# Side-chain requirements of a nanobody against a MIP18 family-like domain

A site made of loops and stretches of helix poses a mixed chemical problem. Its tryptophan, proline and leucine side chains offer nonpolar surface, but they lie among polar side chains and backbone groups that are costly to bury without a hydrogen-bond partner. Here the site belongs to a bacterial MIP18 family-like domain-containing protein, and the binder is a 120-residue nanobody.

Target sequence: MTENLNNQNQQSNNLDAETLKEQLKQIVDPEININIVDLGLVYKVENKDGDILIDMTLTSPVCPFGEVVKSETIRILKELPGVKEVHINIVWDPPWNPWEMASEEAKLQLGLL

Starting nanobody: EVQLVESGGGVVQPGGSLRLSCAASGFSISGAILYWYRQAAGIERELIASITRKGVTRYVDSVKGRFTISRDNSENTMYLQMNSLRAEDTGLYYCAAMYFREGRPPLTYWGQGTLVTVSS

Co-folded model of the target and the binder:
């Protein structure tokens, strides 16, 4: 059953966590106008046989765009081959700290460097 | 005591102009990304413009080309120049700041709002 295993592995293994995280760079925080990966808002990405599990945070607990960011994340990832469901968990611990979590490019754009 | 205080709202005819101000106290806006939001009656608050610490501006499509956000760090004040006003621009206008603190999570501050009414 090599072809069948390869097809199921392709369905679940086409997209490792690093590749999925790269896709999330398309999603721009609407308040900051920097992608959510470079901002350091994506804490964890897992692919469990086509079920994508994401821990992410928001720049503020009162951010009015949290639902927009979640819905865009789901939309983009569900278009990818082998993706069944996308589960997003908004986490607040640790709180977002761009000095520790944002990429060098994002820090430059934020004016932190 | 941190405050953001909007001013400059009022009644204006369609096609007219207004300039809103947002004066900050208790923190320096040089450390902040600054925003203008608006809220029409019965609608959720909408982001309309932002300006980063380095002066990069962003606008929603409905105001692009008509509104200009700016900041004057020396006066600790942000502005929104609103030109070619339309009836649909009527609403309560809020300023907001995301204030960055060295090595710590940022803080968000909100103003109380200033009313803009566009009517003939």
């Amino acid at each position: 059953m090599t072809e069948n295993l390869n097809n199921q592995n392709q369905q679940s293994n086409n997209l490792d966590a690093e590749t999925l995280k790269e896709q999330l760079k398309q999603i721009v925080d609407p308040e900051i106008n920097i992608n959510i990966v470079d901002l350091g808002l994506v804490y964890k990405v897992e692919n469990k046989d086509g079920d994508i599990l994401i821990d992410m945070t928001l720049t503020s607990p009162v951010c009015p765009f949290g639902e927009v960011v979640k819905s865009e994340t789901i939309r983009i990832l569900k278009e990818l081959p082998g993706v069944k469901e996308v589960h997003i968990n908004i986490v607040w611990d640790p709180p977002w700290n761009p000095w520790e979590m944002a990429s060098e490019e994002a820090k430059l754009q934020l004016g932190l460097l | 005591e941190v405050q953001l205080v909007e001013s400059g709202g009022g009644v204006v005819q369609p096609g007219g102009s207004l300039r809103l101000s947002c004066a900050a106290s208790g923190f320096s806006i040089s450390g902040a990304i600054l925003y203008w939001y608006r809220q029409a009656a019965g609608i959720e608050r909408e982001l309309i413009a932002s300006i980063t610490r380095k002066g990069v501006t962003r606008y929603v499509d409905s105001v692009k080309g008509r509104f200009t956000i700016s900041r004057d760090n020396s006066e600790n004040t942000m502005y929104l120049q609103m030109n070619s006003l339309r009836a649909e621009d009527t609403g309560l206008y809020y300023c907001a700041a995301m204030y960055f603190r060295e090595g710590r999570p940022p803080l968000t501050y909100w103003g109380q709002g200033t009313l803009v009414t566009v009517s003939s």

All structures and binding effects described here are computed, and none is measured. Numbering runs sequentially along each chain and follows no antibody scheme. Target residues are always marked as such, and all others belong to the nanobody. Each design makes one substitution in the baseline, meaning the best design up to that point.

## CDR3 beside target P95 and I32

Versus the starting baseline, the P105H variant is probably the weaker binder. P105 in CDR3 rests against target P95, whereas the histidine design yields no reliable model of the complex. Its contacts are therefore unknown, although losing proline's compact ring and backbone restraint is a plausible cost. P105 is retained.

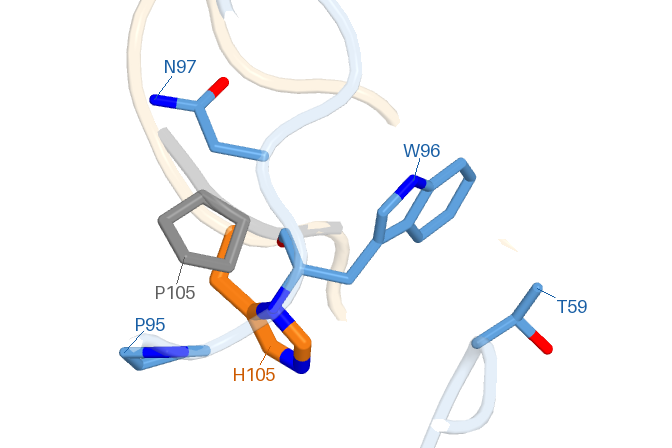
P105H is shown with the old side chain in gray, the new one in orange, and target T59, P95, W96 and N97 in blue. In every panel, a dashed line is a polar contact in that particular model; the discussion ignores those that don't recur across predictions.

Under M98I, predicted binding to the target is worse. M98, near the start of CDR3, lies against target I32, and the isoleucine variant cannot be placed on the target with confidence. Both residues are nonpolar and similar in size, which suggests that a chain branched near the backbone fits less well than flexible methionine. M98 stays.

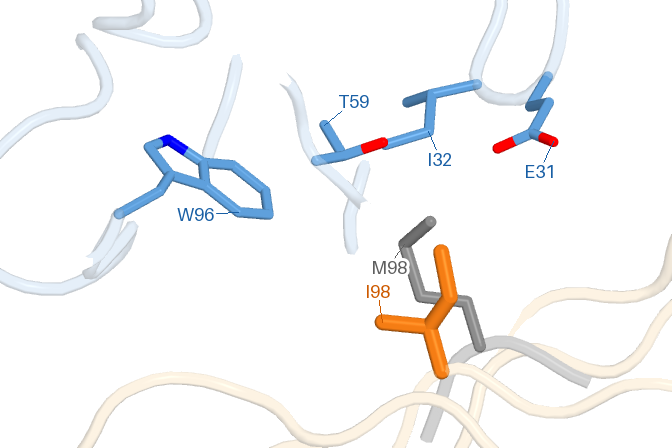
M98I is shown with target E31, I32, T59 and W96.

## Contacts around target G111 and S60

With K54L in place, the target is predicted to be engaged better than by the baseline. K54 in CDR2 hydrogen-bonds to the backbone of target L108, while leucine instead lies against target G111. R58 also loses its hydrogen bond to the backbone of target P30. Glycine leaves its backbone accessible, and covering that surface may be worth more than polar bonds that compete with water. K54L enters the baseline.

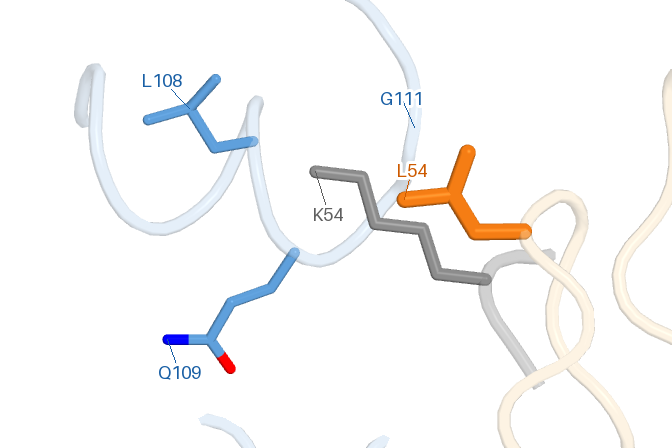
K54L is shown with target L108, Q109 and G111.

As a variant of this baseline, T108L is expected to be a weaker binder. T108 in CDR3 only grazes target S60 and V62, and leucine does the same, so the contacts do not explain the loss. One possibility is that a larger, wholly nonpolar side chain suits this partly polar spot poorly. The substitution is dropped.

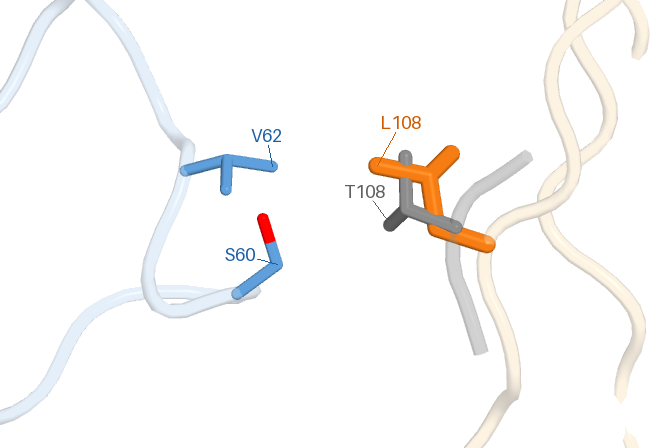
T108L is shown with target S60 and V62.

Compared with the baseline, the T108H variant is predicted to be the stronger binder. Where threonine makes marginal contact, histidine sits against target S60 and hydrogen-bonds to the backbone of target T59. Taken with the leucine result, this suggests that extra reach helps when the side chain also carries a polar group. T108H is carried forward with K54L.

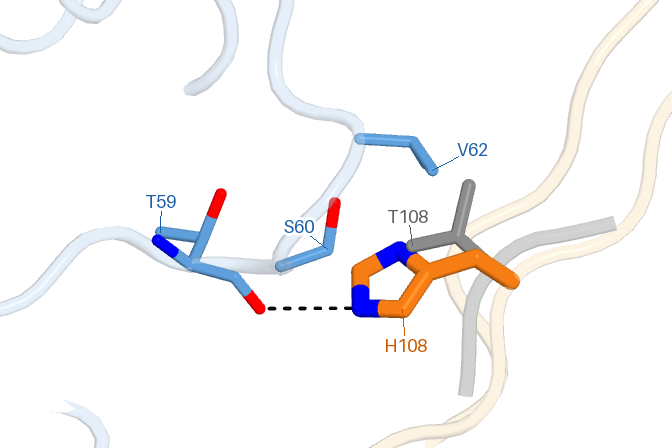
T108H is shown with target T59, S60 and V62.

Under R53K, computed binding is essentially unaffected. R53 in CDR2 donates a hydrogen bond to the backbone of target G111, and lysine preserves it. Either long, positively charged donor appears sufficient, so the baseline keeps R53.

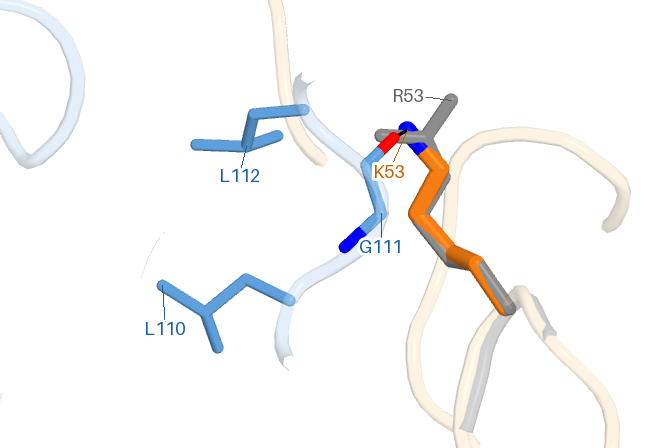
R53K is shown with target L110, G111 and L112.

## CDR3 along target W96 to W99

With R104M in place, the modelled engagement of the target is about as good as the baseline's. Arginine and methionine alike only brush target N97 and W99. The positive charge probably contributes little from this peripheral position, and R104 remains.

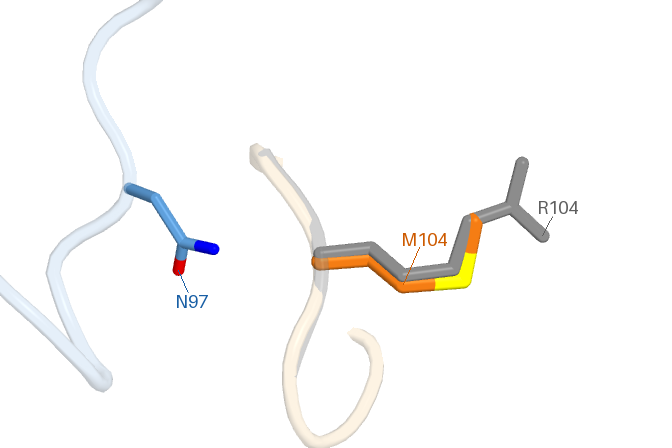
R104M is shown with target N97.

As a variant of the baseline, M98Y is a far weaker binder in the prediction. Tyrosine keeps the contact with target I32, extends to target T59 and W96, and hydrogen-bonds to the backbone of target T59. Y35 and H108 also gain hydrogen bonds to target E31, in the case of Y35 to its backbone.

However, H108 loses its own bond to the backbone of target T59, and both the G103 backbone hydrogen bond and the P105 contact with target N97 disappear. The bulky ring may gain its contacts by displacing its neighbors from better ones. Methionine, which is neither branched nor bulky, is retained.

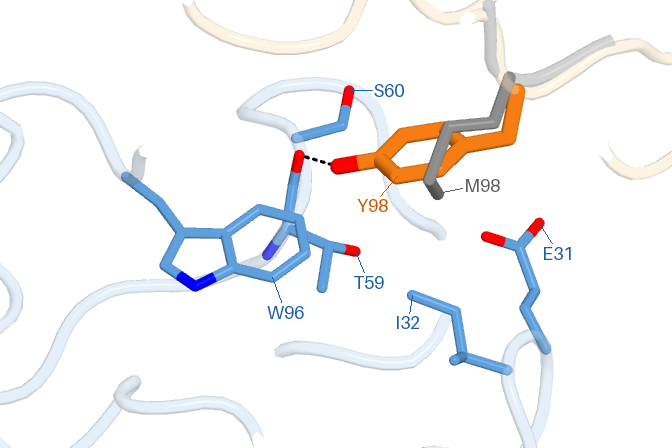
M98Y is shown with target E31, I32, T59, S60 and W96.

Versus the baseline, the F100L variant is predicted to be much the weaker binder. F100 covers a nonpolar patch formed by target P98, L110 and L112. Leucine keeps only target L112 from that patch and meets target W99 instead. M98 gains contact with target W96, but R53 loses its bond to target G111 and P105 its contact with target N97. Leucine seems too small to span the patch, and F100 stays.

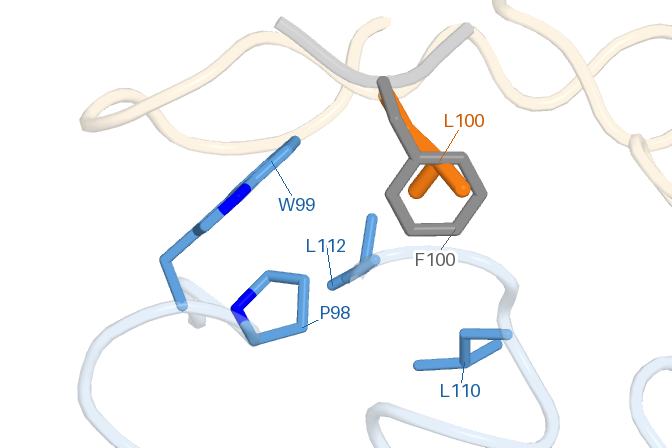
F100L is shown with target P98, W99, L110 and L112.

## Contacts with target E31 and N97

Under Y35L, binding is expected to be about the same as the baseline's. Leucine at this CDR1 position lies against target E31 as tyrosine does, while I33 gains contact with target I32 and H108 with target T59. The aromatic ring appears dispensable in this background, and the added contacts bring no clear benefit. The baseline keeps Y35.

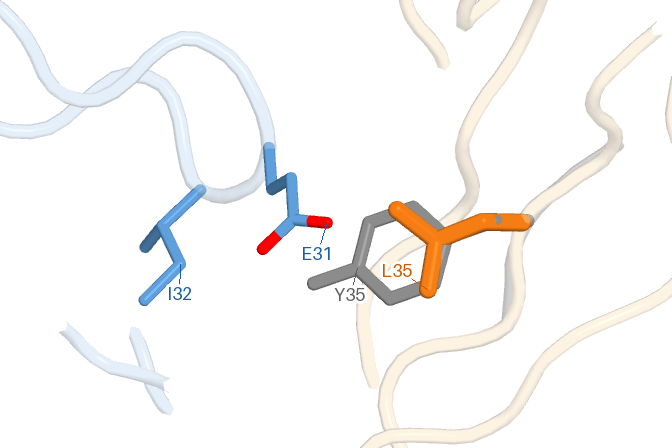
Y35L is shown with target E31 and I32.

With G103P in place, the target is predicted to be engaged about as well as by the baseline. The backbone hydrogen bond from this CDR3 position to target N97 persists, and M98 gains contact with target W96. The loop apparently accommodates proline without profiting from it, so G103 remains.

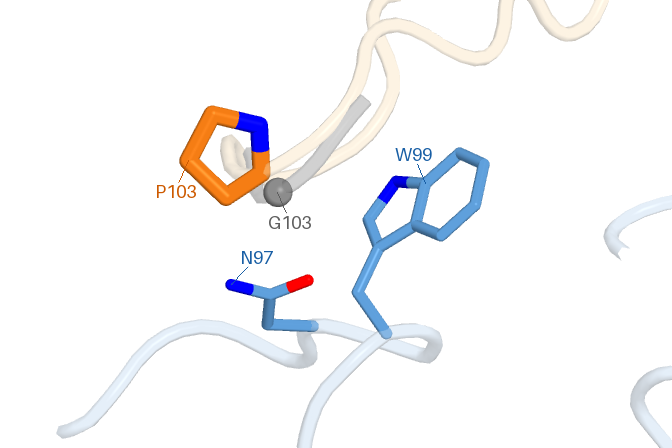
G103P is shown with target N97 and W99.

## The nonpolar surface around target P98

As a variant of the baseline, P106W is computed to bind far more weakly. P106 nestles against target W96 and P98, while the tryptophan design gives no dependable bound arrangement. A large indole may not fit where the small ring sits, and the loop may also need proline's rigidity, but there are no new contacts to test either explanation. P106 is retained.

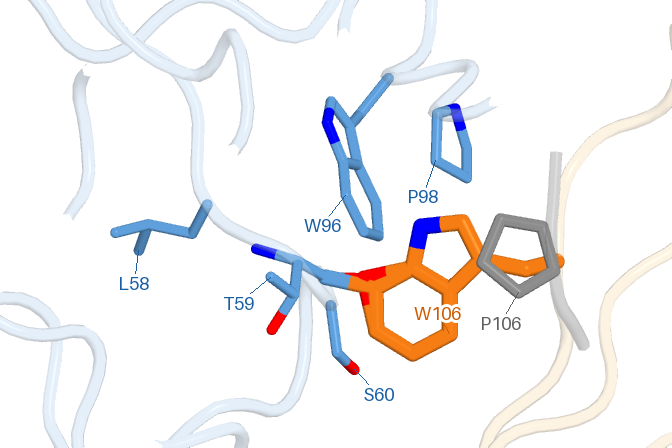
P106W is shown with target L58, T59, S60, W96 and P98.

Against the baseline, the F100W variant is predicted to be the weaker binder by a wide margin. Tryptophan preserves the contacts with target P98, L110 and L112 and adds target W96, so the contacts alone do not account for the drop. Since smaller leucine also fares badly, the patch probably requires a close match to phenylalanine's size and shape. F100 again stays.

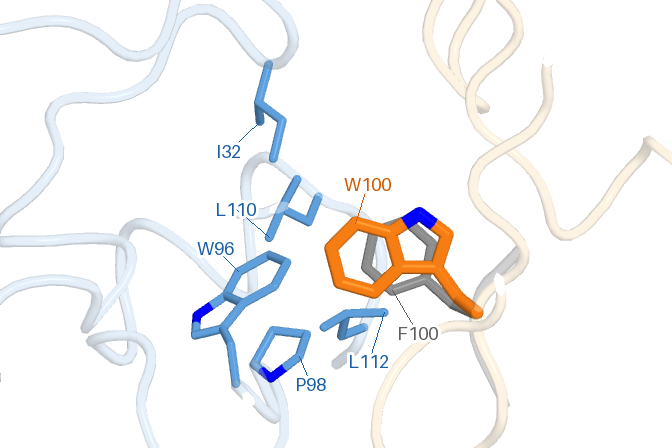
F100W is shown with target I32, W96, P98, L110 and L112.

## Contacts with target N33 and W99

Under R58H, modelled binding is largely unchanged. In the baseline, R58 of CDR2 rests against target N33, and histidine keeps that contact while adding a hydrogen bond to the same residue. The new bond may do little more than replace one to water. R58 is kept.

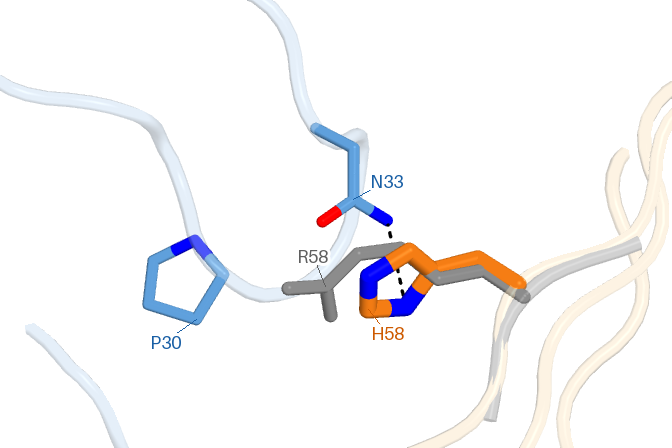
R58H is shown with target P30 and N33.

With R101P in place, the target is expected to be engaged better than by the baseline. This CDR3 position hydrogen-bonds to target W99 through its backbone both before and after the substitution. Elsewhere, the R104 backbone gains a bond to target W99, and Y35 gains one to the backbone of target E31. Proline plausibly holds the loop nearer its bound shape, although removing arginine's charge could also contribute. R101P joins the baseline.

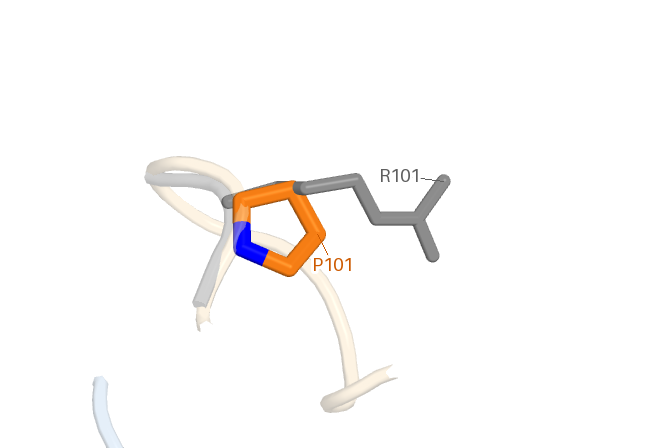
R101P is shown with no target residue close enough to be drawn.

## CDR1 and the CDR3 edge

As a variant of the updated baseline, I33V is predicted to be a far weaker binder. I33 in CDR1 makes only glancing contact with target L110, and valine instead grazes target E31. L47, L54 and M98 gain contacts with target P30, Q109 and T59, respectively, but F100 loses target L110 and Y35 loses its bond to the backbone of target E31. Isoleucine's extra carbon may help position these neighbors, so that its importance is mostly indirect. I33 stays.

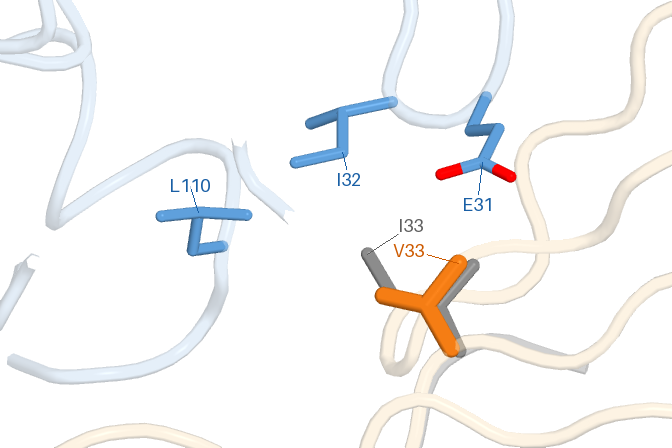
I33V is shown with target E31, I32 and L110.

Versus the baseline, the R104Y variant is expected to be about an equally good binder. The hydrogen bond to target W99 comes from the backbone at position 104 and survives the exchange. As with methionine earlier, side-chain identity seems to matter little here, and R104 remains.

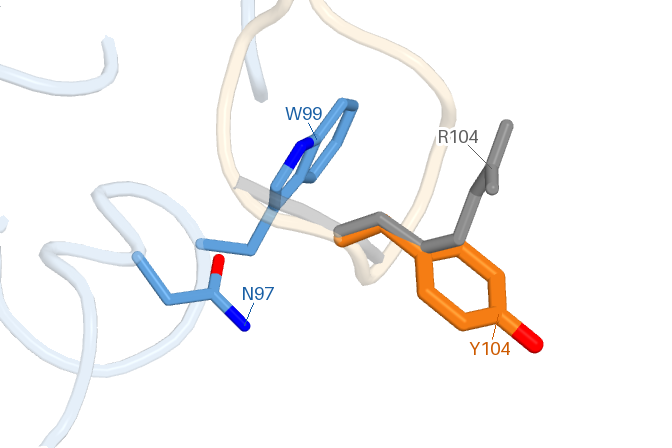
R104Y is shown with target N97 and W99.

## The interface as a whole

The best design overall is K54L+R101P+T108H, which is predicted to bind far better than the starting nanobody and has a confidently modelled interface.

Final nanobody: EVQLVESGGGVVQPGGSLRLSCAASGFSISGAILYWYRQAAGIERELIASITRLGVTRYVDSVKGRFTISRDNSENTMYLQMNSLRAEDTGLYYCAAMYFPEGRPPLHYWGQGTLVTVSS

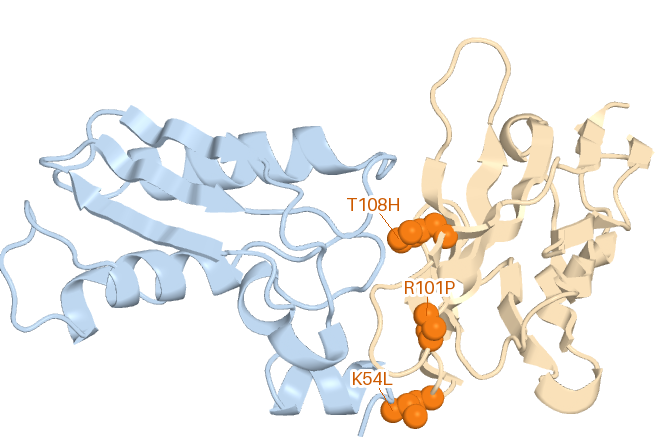
The final complex is shown with the target in pale blue, the nanobody in pale orange, and the side chains of K54L+R101P+T108H as orange spheres.

The predictions favor a closely fitted, nonpolar CDR3 at the center of the interface. Phenylalanine at 100 spans target P98, L110 and L112, and flexible methionine at 98 meets target I32. Prolines at 105 and 106 lie along target P95 to P98, with proline at 101 and the CDR1 isoleucine at 33 probably supporting the arrangement.

Around this center, they favor leucine at 54 against target G111 and histidine at 108, which can reach the backbone of target T59. Either arginine or lysine serves as the donor at 53. Framework residues Y37 and L47 contact target E31 but are untested, while positions 35, 58, 103 and 104 tolerate the alternatives tried without clear gain.

The predictions argue against resizing or reshaping the side chains at 98 and 100, putting aromatic rings in place of the prolines at 105 and 106, shortening I33, or placing leucine at 108. On this target, preserving the central fit appears to matter more than adding contacts.